Student: Amid the helices and loops of this site, a target tyrosine offers both a ring to pack against and a hydroxyl for hydrogen bonding. It belongs to a DUF1871 domain-containing protein from Bdellovibrio, and the binder is an antibody Fv.

Target: MSDQTGYKEVLENLRRYLQHWDPVGVIPNLIKDGHAPSEYDSYAGPLYTLLASGASEEKVEEHLKQCLKYMGLHYVEKRDRAMAKSLHTYFKNSGF

Starting design: VH: EVKLLESGGGLVKPGGSLKLSCTASGILFRYYLMSWVRQIPEKRLEWVASINVYGETKYPDSVAGRFTISRDNVRNILYLQMSSLRSEDTALYYCARLFPRDYWGQGTLVTVSS VL: DIVMTQAAFSNPVTLGTSASISCRSTKSLDEYLVNFDLYWYLQKPGQSPQLLIYQGSERASGVPNRFSSSGSGTDFTLRISRVEAEDVGVYYCAQPDDMRVTFGGGTKLEIK

Predicted complex (target, then binder):
């Protein structure tokens, strides 16, 4: 399955990982206030491109570190390394 | 609805001081890195200050030591204290969140002239 | 200290044709991110700037697919296919780094 539908499904799943990661801590408040939980949607495309390039888990971790810099947040090793591992494992198993 | 509204601009002589304010509404202000960006009329944009959620600040060399960004997370106000003003500080000053969902105010004009 | 350089004006274009806007940095942008750390902002006449392209090639919400960005190292290009009258404005490249942002000088898109 290498069509546009498979790409869209992977991209949507990456958005869900990012919403769960929620390093800003804003997603629960957005949902409670009736807003779409779309705070991190802008990060999914670049993340997909990185993963599709065959990036190592370490490169994924470095990418998350850069995303945190854009958000004005400090890196938290346990949280952010675990997320990098989860993203890498997910994409490796997705067949892309 | 997100709104950023700047105020405090005006005419000031070289060497003078001004304090700009930006009132934020419709945004979870305390969670975000916030910035001031200035624009010389009909010319380039220049970043001049940022403050993160921890209160850490950054400035370019052009304004370091003269400008101070601060925030009031209770009232949702971003400030820019400007001192030792120069003619090249003349610009429209925007309060902004730059990424990933950008928000900009309308700007407040600062004119530094004798 | 990164400097982002742009020509002040684009080559004038006819409506419906393609335009290209160049941006050059004095320092190679980080290639270990597949999409380089480059943003494009559009400022339409009389308006505040607005994000157009982020992290190299991703379009901001509501930006049509006729806008694209490419490049690597120190040289980057924003391409606009099928230029429309509403595309008139000044285009700024920008490089964020930590809490800092460096803007290019801006390129005014001109239509013949």
């Amino acid at each position: 399955m290498s069509d546009q539908t498979g790409y869209k499904e992977v991209l949507e799943n990456l958005r869900r990982y990012l919403q769960h990661w929620d390093p800003v801590g804003v997603i629960p408040n957005l949902i409670k206030d009736g807003h779409a939980p779309s705070e991190y949607d802008s990060y999914a495309g670049p993340l997909y491109t990185l993963l599709a390039s065959g990036a190592s888990e370490e490169k994924v971790e470095e990418h998350l570190k850069q995303c945190l810099k854009y958000m004005g947040l400090h890196y938290v090793e346990k949280r952010d390394r675990a997320m990098a591992k989860s993203l890498h494992t997910y994409f490796k198993n997705s067949g892309f | 609805e997100v709104k950023l509204l700047e105020s405090g601009g005006g005419l000031v002589k070289p060497g003078g001081s001004l304090k700009l304010s930006c009132t934020a509404s419709g945004i979870l202000f305390r969670y975000y890195l916030m910035s001031w960006v200035r624009q010389i009329p009909e010319k380039r944009l220049e970043w001049v200050a940022s403050i993160n959620v921890y209160g850490e600040t950054k400035y370019p060399d052009s304004v370091a030591g003269r400008f101070t960004i601060s925030r009031d997370n209770v009232r949702n106000i971003l400030y820019l204290q400007m001192s030792s003003l120069r003619s090249e500080d003349t610009a429209l000053y925007y309060c902004a969140r730059l990424f990933p969902r950008d928000y900009w105010g309308q700007g407040t004009l600062v004119t530094v002239s004798s | 200290d990164i400097v982002m350089t742009q020509a002040a004006f684009s080559n004038p274009v006819t409506l419906g044709t393609s335009a290209s806007i160049s941006c050059r940095s004095t320092k190679s942008l980080d290639e270990y991110l597949v999409n380089f750390d480059l943003y494009w902002y559009l400022q339409k006449p009389g308006q505040s700037p607005q994000l157009l392209i982020y992290q190299g090639s991703e379009r901001a919400s509501g930006v049509p697919n006729r806008f694209s960005s490419s490049g690597s190292g120190t040289d980057f290009t924003l391409r606009i296919s099928r230029v429309e009258a509403e595309d008139v404005g000044v285009y700024y490249c920008a490089q964020p780094d930590d809490m800092r942002v460096t803007f290019g000088g801006g390129t005014k898109l001109e239509i013949k």

Tutor: That is Tyr70, which both antibody chains touch. Numbering is sequential along each chain; binder residues are marked VH or VL, and unmarked ones are the target's. All structures and binding changes here are computed, with none measured experimentally.

Student: In the first trial, does VL E31N/E58M improve or worsen predicted binding?

Tutor: It improves it, and this becomes the working design. VL position 31, in CDR-L1, makes no steady contact either way. In CDR-L2, methionine lies against Gly45 and Pro46 as glutamate did, and an uncharged chain may suit that nonpolar patch better. VH Leu28 also gains Leu30, but neither mutation can be credited separately.

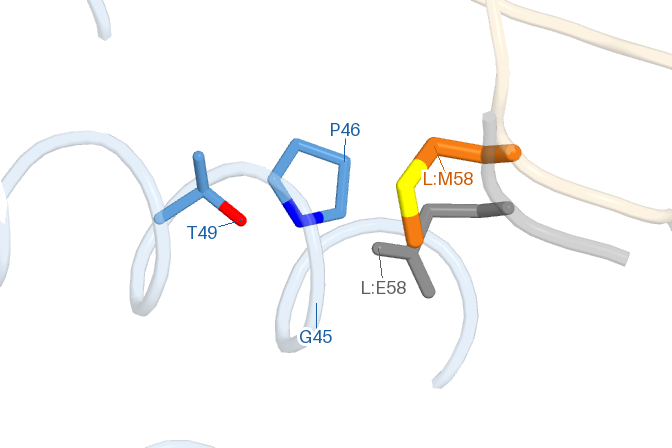
VL E58M beside Gly45, Pro46 and Thr49, with the old side chain gray, the new one orange and target residues blue. In every panel, a dashed line is a polar contact in that particular model; the discussion ignores those that don't recur across predictions.

Student: Is VL D37N/M58R tolerated without loss of predicted affinity?

Tutor: No, it falls sharply, and no reliable binding mode emerges. VL Asp37 in CDR-L1 was hydrogen-bonded to Tyr70, and VL Met58 covered Gly45 and Pro46. Either change could be responsible.

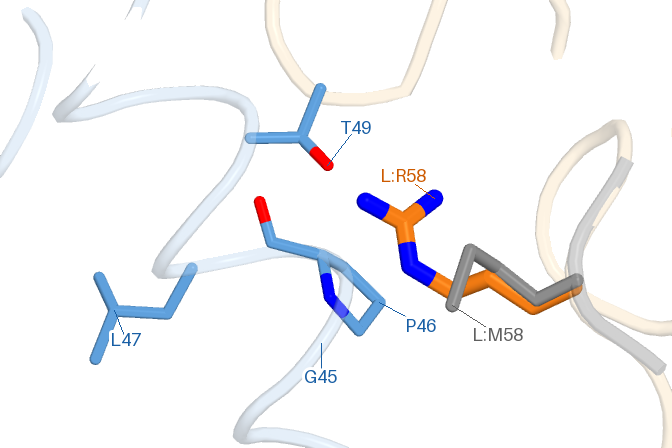
VL M58R laid onto the earlier pose, near Gly45, Pro46, Leu47 and Thr49.

Student: Is VH L33M/Y54Q/P100A with VL M58L predicted to be beneficial, detrimental or neutral?

Tutor: Strongly detrimental, with no dependable placement. VH Leu33 only grazed the target, but VH Tyr54 in CDR-H2 rested on Leu73 and His74 and bonded to the His74 backbone. VH Pro100 met Ser42 and Tyr43, and VL Met58 its usual patch. Several contacts are disturbed at once.

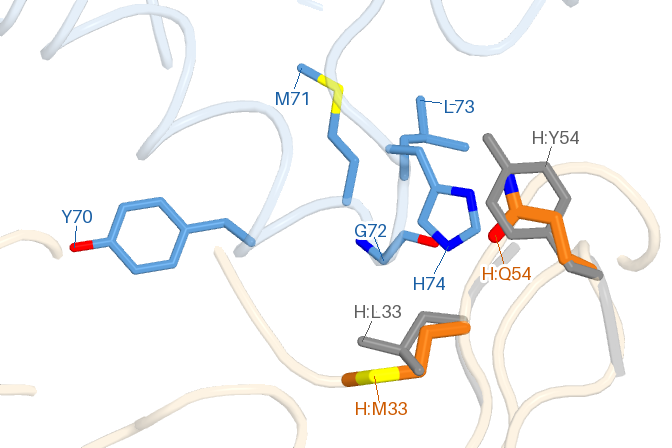
VH Y54Q/L33M laid onto the earlier pose, beside Tyr70 through His74.

Student: Which way does predicted binding move with VH Y54H/R97Y?

Tutor: Steeply downward, and the complex becomes uncertain. Histidine is shorter than the tyrosine that spanned Leu73 and His74, while replacing VH Arg97 in CDR-H3 removes a salt bridge to Glu39. Both are plausible costs.

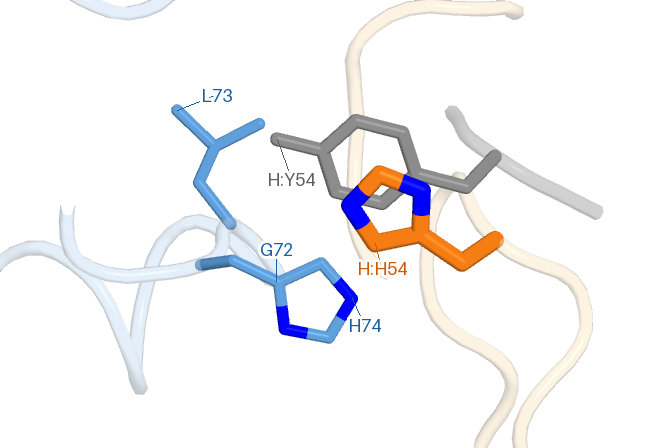
VH Y54H beside Gly72, Leu73 and His74.

Student: Is VL D37N alone worth pursuing for binding?

Tutor: No, it is predicted to bind far worse, without a trustworthy pose. Asparagine keeps aspartate's shape but loses its charge, so this design seems to rely on a carboxylate accepting the Tyr70 hydrogen bond. That could also account for the earlier result with VL D37N/M58R.

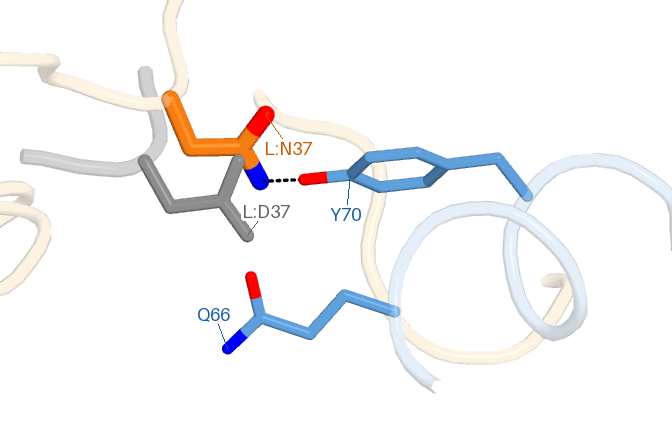
VL D37N near Gln66 and Tyr70.

Student: Does VH V53K/F99Q/P100F with VL D37N raise or lower predicted binding?

Tutor: It raises it, and all four mutations enter the working design. In CDR-H2, VH Val53 hardly reached Leu73; lysine packs there and bonds to the backbones of Pro23 and Val24. In CDR-H3, VH Gln99 trades phenylalanine's packing on Tyr43 and Tyr70 for a bond to the Met71 backbone. VH Phe100 reaches Val24, Glu39, Tyr40, Tyr43 and Met71, where proline met only Ser42 and Tyr43. VL Asn37 has no steady contact, so the new VH contacts presumably make the aspartate dispensable.

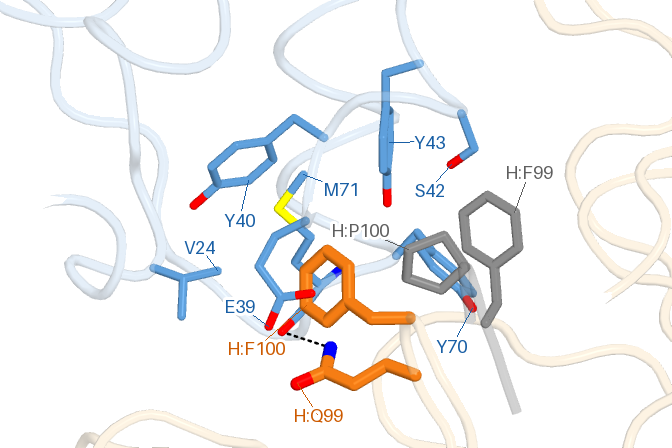
VH P100F/F99Q among Val24, Glu39, Tyr40, Ser42, Tyr43, Tyr70 and Met71.

Student: Does predicted affinity survive VH Y54R/R101H?

Tutor: No, it drops heavily and the pose is unresolved. VH Arg101 in CDR-H3 had no steady contact, so suspicion falls on losing the VH Tyr54 ring from Leu73 and His74, although a change in loop shape remains possible.

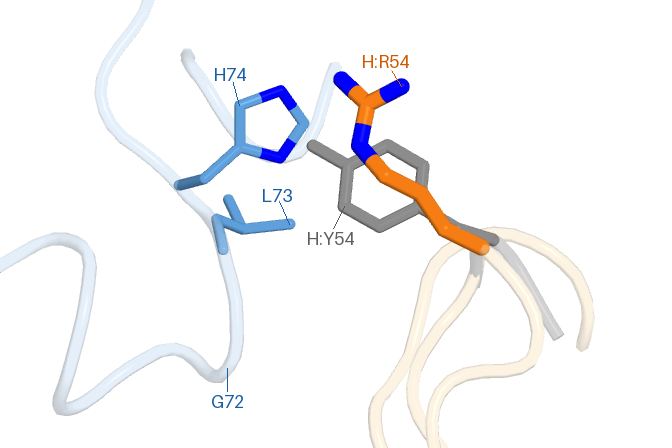
VH Y54R beside Gly72, Leu73 and His74.

Student: Which label fits the prediction for VL P96N: beneficial, detrimental or neutral?

Tutor: Beneficial, and it joins the working design. This CDR-L3 proline only brushed Tyr70, and asparagine makes no lasting contact. In CDR-L1, however, VL Leu33 moves from Gln66 to Pro46 and VL Phe36 gains Ser42. The benefit looks indirect, perhaps because removing a rigid proline lets neighboring loops settle.

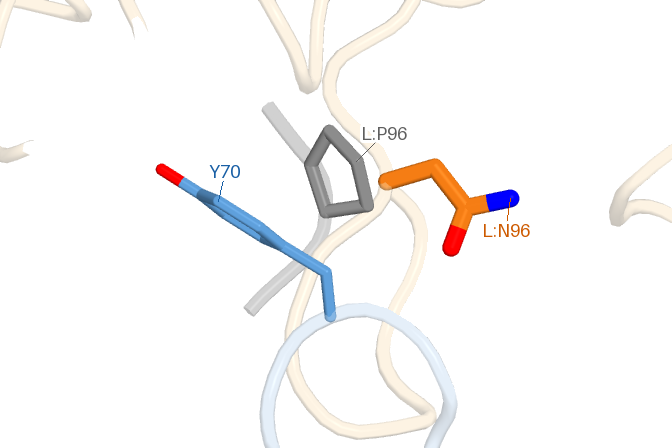
VL P96N near Tyr70.

Student: In what direction does VH F100Y with VL Y32N shift predicted binding?

Tutor: Neither way appreciably, so the working design stays. The pose shifts, with VH Tyr100 leaving phenylalanine's place at Val24, Glu39 and Met71 for Ser42, Tyr43 and Tyr70. In CDR-L1, VL Asn32 exchanges tyrosine's packing on His63 and Gln66 for Leu50 and a bond to the Lys59 backbone. Gains and losses apparently balance.

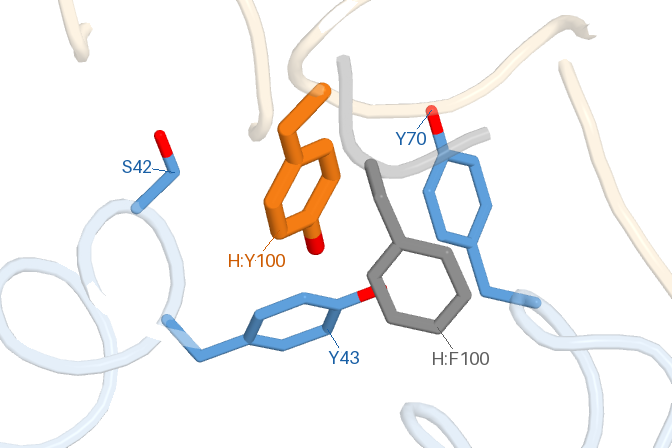
VH F100Y with Ser42, Tyr43 and Tyr70, the old binder laid onto the new pose.

Student: Is VH Y32R/Y54D/F100Y with VL D98S worth taking further?

Tutor: No, predicted binding is much weaker, with no credible arrangement. VH Tyr32 in CDR-H1 touched Val26 and bonded to Glu39, VH Tyr54 held Leu73 and His74, VH Phe100 sat between Val24 and Met71, and VL Asp98 in CDR-L3 engaged Lys69. Since the preceding trial tolerated VH F100Y, the other mutations are likelier causes.

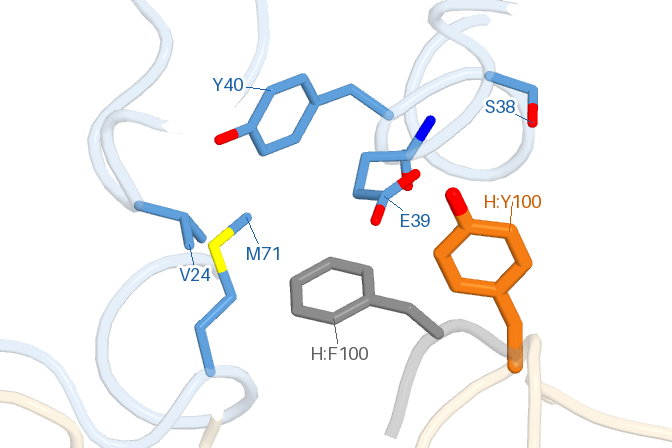
VH F100Y laid onto the earlier pose, among Val24, Ser38, Glu39, Tyr40 and Met71.

Student: Does VH K53R with VL L33V help or hurt predicted binding?

Tutor: It hurts greatly. VH Arg53 keeps Leu73 and the Val24 backbone bond but loses the one to Pro23. VL Val33 reaches only Thr49, where leucine met Pro46, His63 and Tyr70. Both substitutions are conservative, so exact reach and shape may matter here.

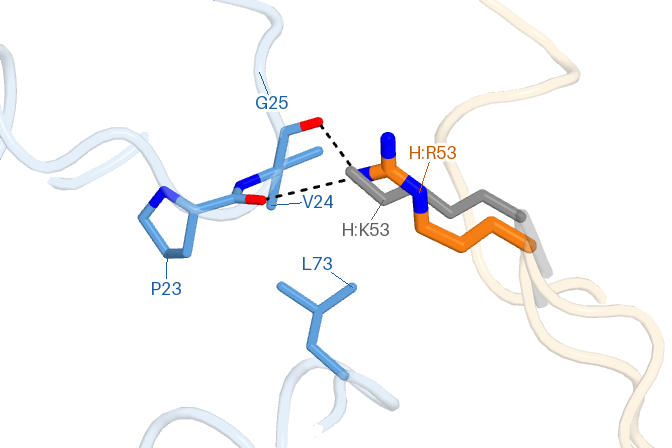
VH K53R beside Pro23, Val24, Gly25 and Leu73.

Student: Is VH K53V/F100H tolerated, according to the prediction?

Tutor: No, some affinity is lost and the pose shifts. Valine cannot make lysine's side-chain bonds to Pro23 and Val24, and merely skims Gly72 and Leu73. VH His100 leaves Val24, Glu39 and Met71 for Ser42, Tyr43 and Tyr70. Tyrosine made a similar move without a net penalty, which hints that losing the lysine matters.

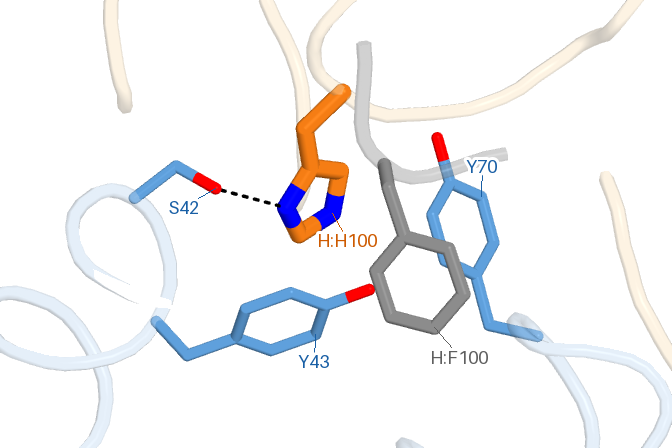
VH F100H with Ser42, Tyr43 and Tyr70, the old binder laid onto the new pose.

Student: How would you label VH Y31F with VL Y32N/F36I/D97Y?

Tutor: Neutral in the prediction, so it is not kept. VH Phe31 in CDR-H1 retains Val24, Gly25 and Val26 and adds Asn29. VL Asn32 loses His63 and Gln66, and VL Ile36 gives up phenylalanine's contacts with Ser42, Tyr43, Pro46 and Tyr70. VL Tyr97 in CDR-L3 may compensate, bonding to Gln66 and packing on it and Lys69, where aspartate touched Tyr70.

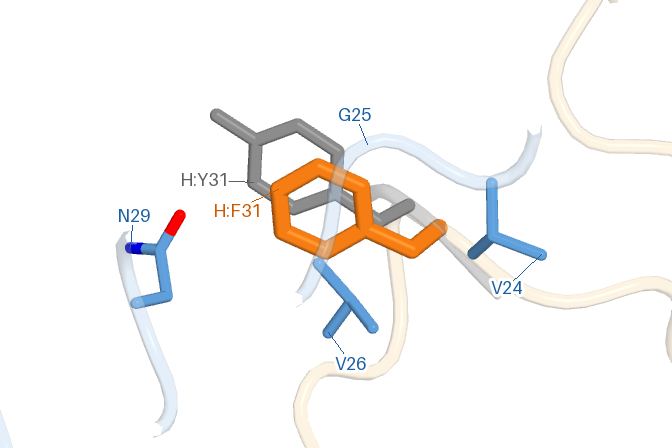
VH Y31F beside Val24, Gly25, Val26 and Asn29.

Student: Where does predicted binding go with VH N52L and VL Y32L?

Tutor: Far downward. In CDR-H2, VH Leu52 touches Gly72 but cannot reproduce asparagine's bond to its backbone. VH Lys53 also loses its Pro23 bond, and VH Tyr54 loses Leu73 and its His74 bond, suggesting that the asparagine positions this loop. VL Leu32 meanwhile meets Glu62 instead of His63 and Gln66.

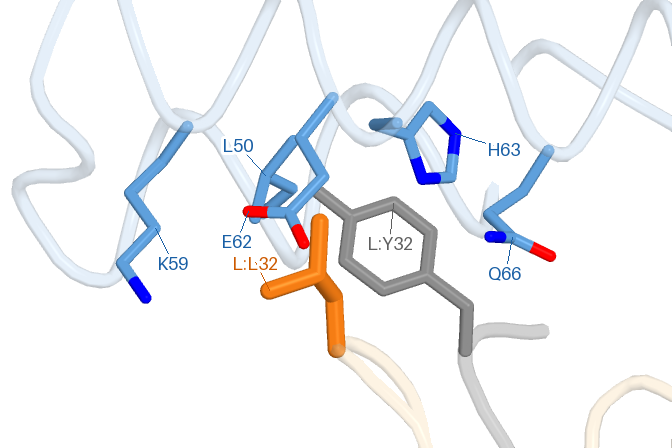
VL Y32L near Leu50, Lys59, Glu62, His63 and Gln66.

Student: Does VH Q99N/F100S with VL D97M/D98E merit pursuing?

Tutor: No, it is expected to bind much more weakly. VH Asn99 packs on Tyr70, which glutamine was only grazing. VH Ser100 bonds to Ser42 and Tyr70 but has no ring to fill the space by Val24 and Met71. VL Met97 loses Tyr70, and VL Glu98 swaps a backbone bond with Lys69 for a salt bridge. VL Phe36 also loses Ser42, Tyr43 and Tyr70, so the new polar contacts seem not to repay the lost packing.

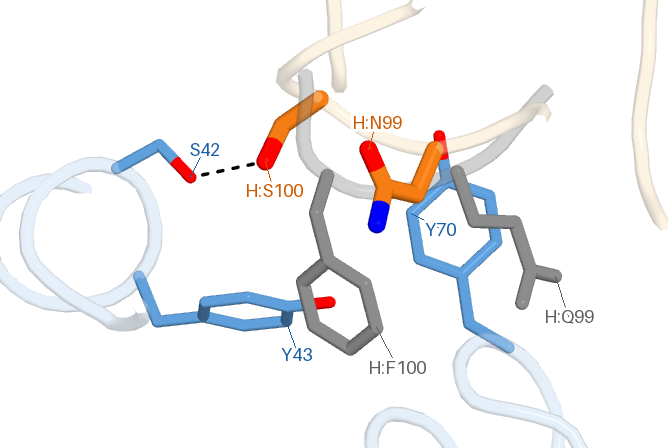
VH F100S/Q99N with Ser42, Tyr43 and Tyr70, the old binder laid onto the new pose.

Student: Does VL Y32L/M58R improve or worsen predicted binding?

Tutor: It improves it, giving a new working design. VL Leu32 keeps tyrosine's His63 and Gln66 contacts and adds Tyr43, Cys67 and Tyr70, as if the smaller nonpolar chain fits deeper between the helices. VL Arg58 touches Ser42 just as methionine did. VL Leu33 moves from Pro46 to Thr49 and Leu50, and VL Tyr39 bonds to Tyr70. Each mutation appeared earlier in a weaker variant, so their partners and background evidently matter.

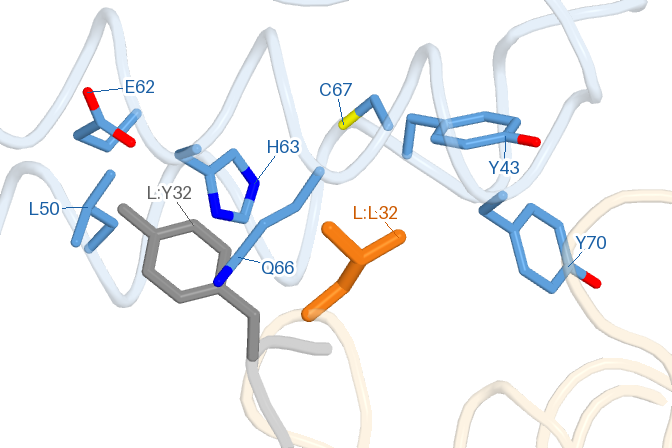
VL Y32L among Tyr43, Leu50, Glu62, His63, Gln66, Cys67 and Tyr70.

Student: Can the design take VH Y32N/Y54L without losing predicted affinity?

Tutor: No, the loss is large and the antibody binds in a different pose. VH Tyr32 held Val24, Val26 and Glu39, whereas asparagine scarcely meets Asn93. VH Leu54 lies on Lys92 instead of Leu73 and His74. The two tyrosines probably helped fix the orientation through combined packing and hydrogen bonding.

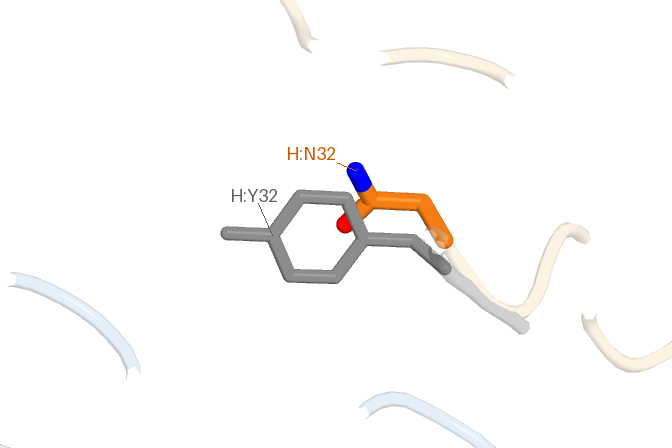
VH Y32N with the old binder laid onto the new pose and no target residue close enough to draw.

Student: Which design is best overall?

Tutor: The one completed by VL Y32L/M58R. It carries VH V53K/F99Q/P100F and VL E31N/Y32L/D37N/E58R/P96N relative to the start, and is predicted to bind far better, with a confidently modelled interface.

Final design: VH: EVKLLESGGGLVKPGGSLKLSCTASGILFRYYLMSWVRQIPEKRLEWVASINKYGETKYPDSVAGRFTISRDNVRNILYLQMSSLRSEDTALYYCARLQFRDYWGQGTLVTVSS VL: DIVMTQAAFSNPVTLGTSASISCRSTKSLDNLLVNFNLYWYLQKPGQSPQLLIYQGSRRASGVPNRFSSSGSGTDFTLRISRVEAEDVGVYYCAQNDDMRVTFGGGTKLEIK

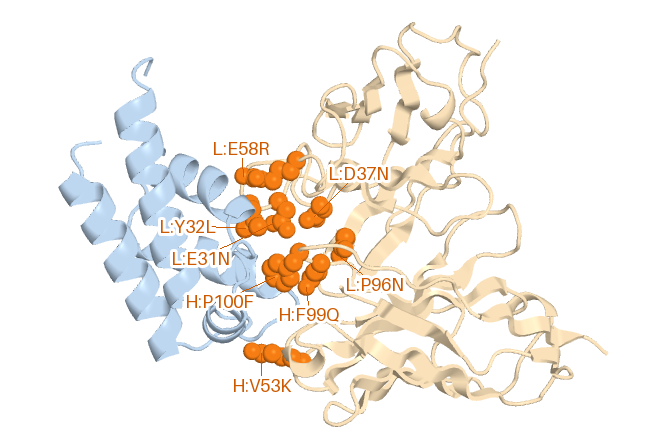
The final complex, with the target pale blue, the binder pale orange and side chains that differ from the start as orange spheres.

Student: What does this target want from a binder?

Tutor: The predictions favor surrounding Tyr70 with packing from VL Leu32 and VL Phe36 and hydrogen bonds from VL Tyr39 and VL Gln55. Nearby, they favor VL Leu33 on Thr49 and Leu50, and the acidic VL Asp98 facing Lys69. At VH position 100 they favor a large aromatic ring, with phenylalanine nestling against Val24, Tyr40 and Met71. The target's loops suit side chains that bond to exposed backbone: VH Asn52 to Gly72, VH Lys53 to Pro23 and Val24, and VH Tyr54 to His74. VH Tyr32 adds packing on Val24 and Val26 and a bond to Glu39.

They argue most consistently against replacing VH Tyr54, since every variant that did so fared far worse, though always with other mutations present. They also discourage small polar residues at VH position 100, shortening VL Leu33, and removing a hydrogen-bonding group, such as that of VL Asp37 or VH Asn52, unless other contacts take over its role.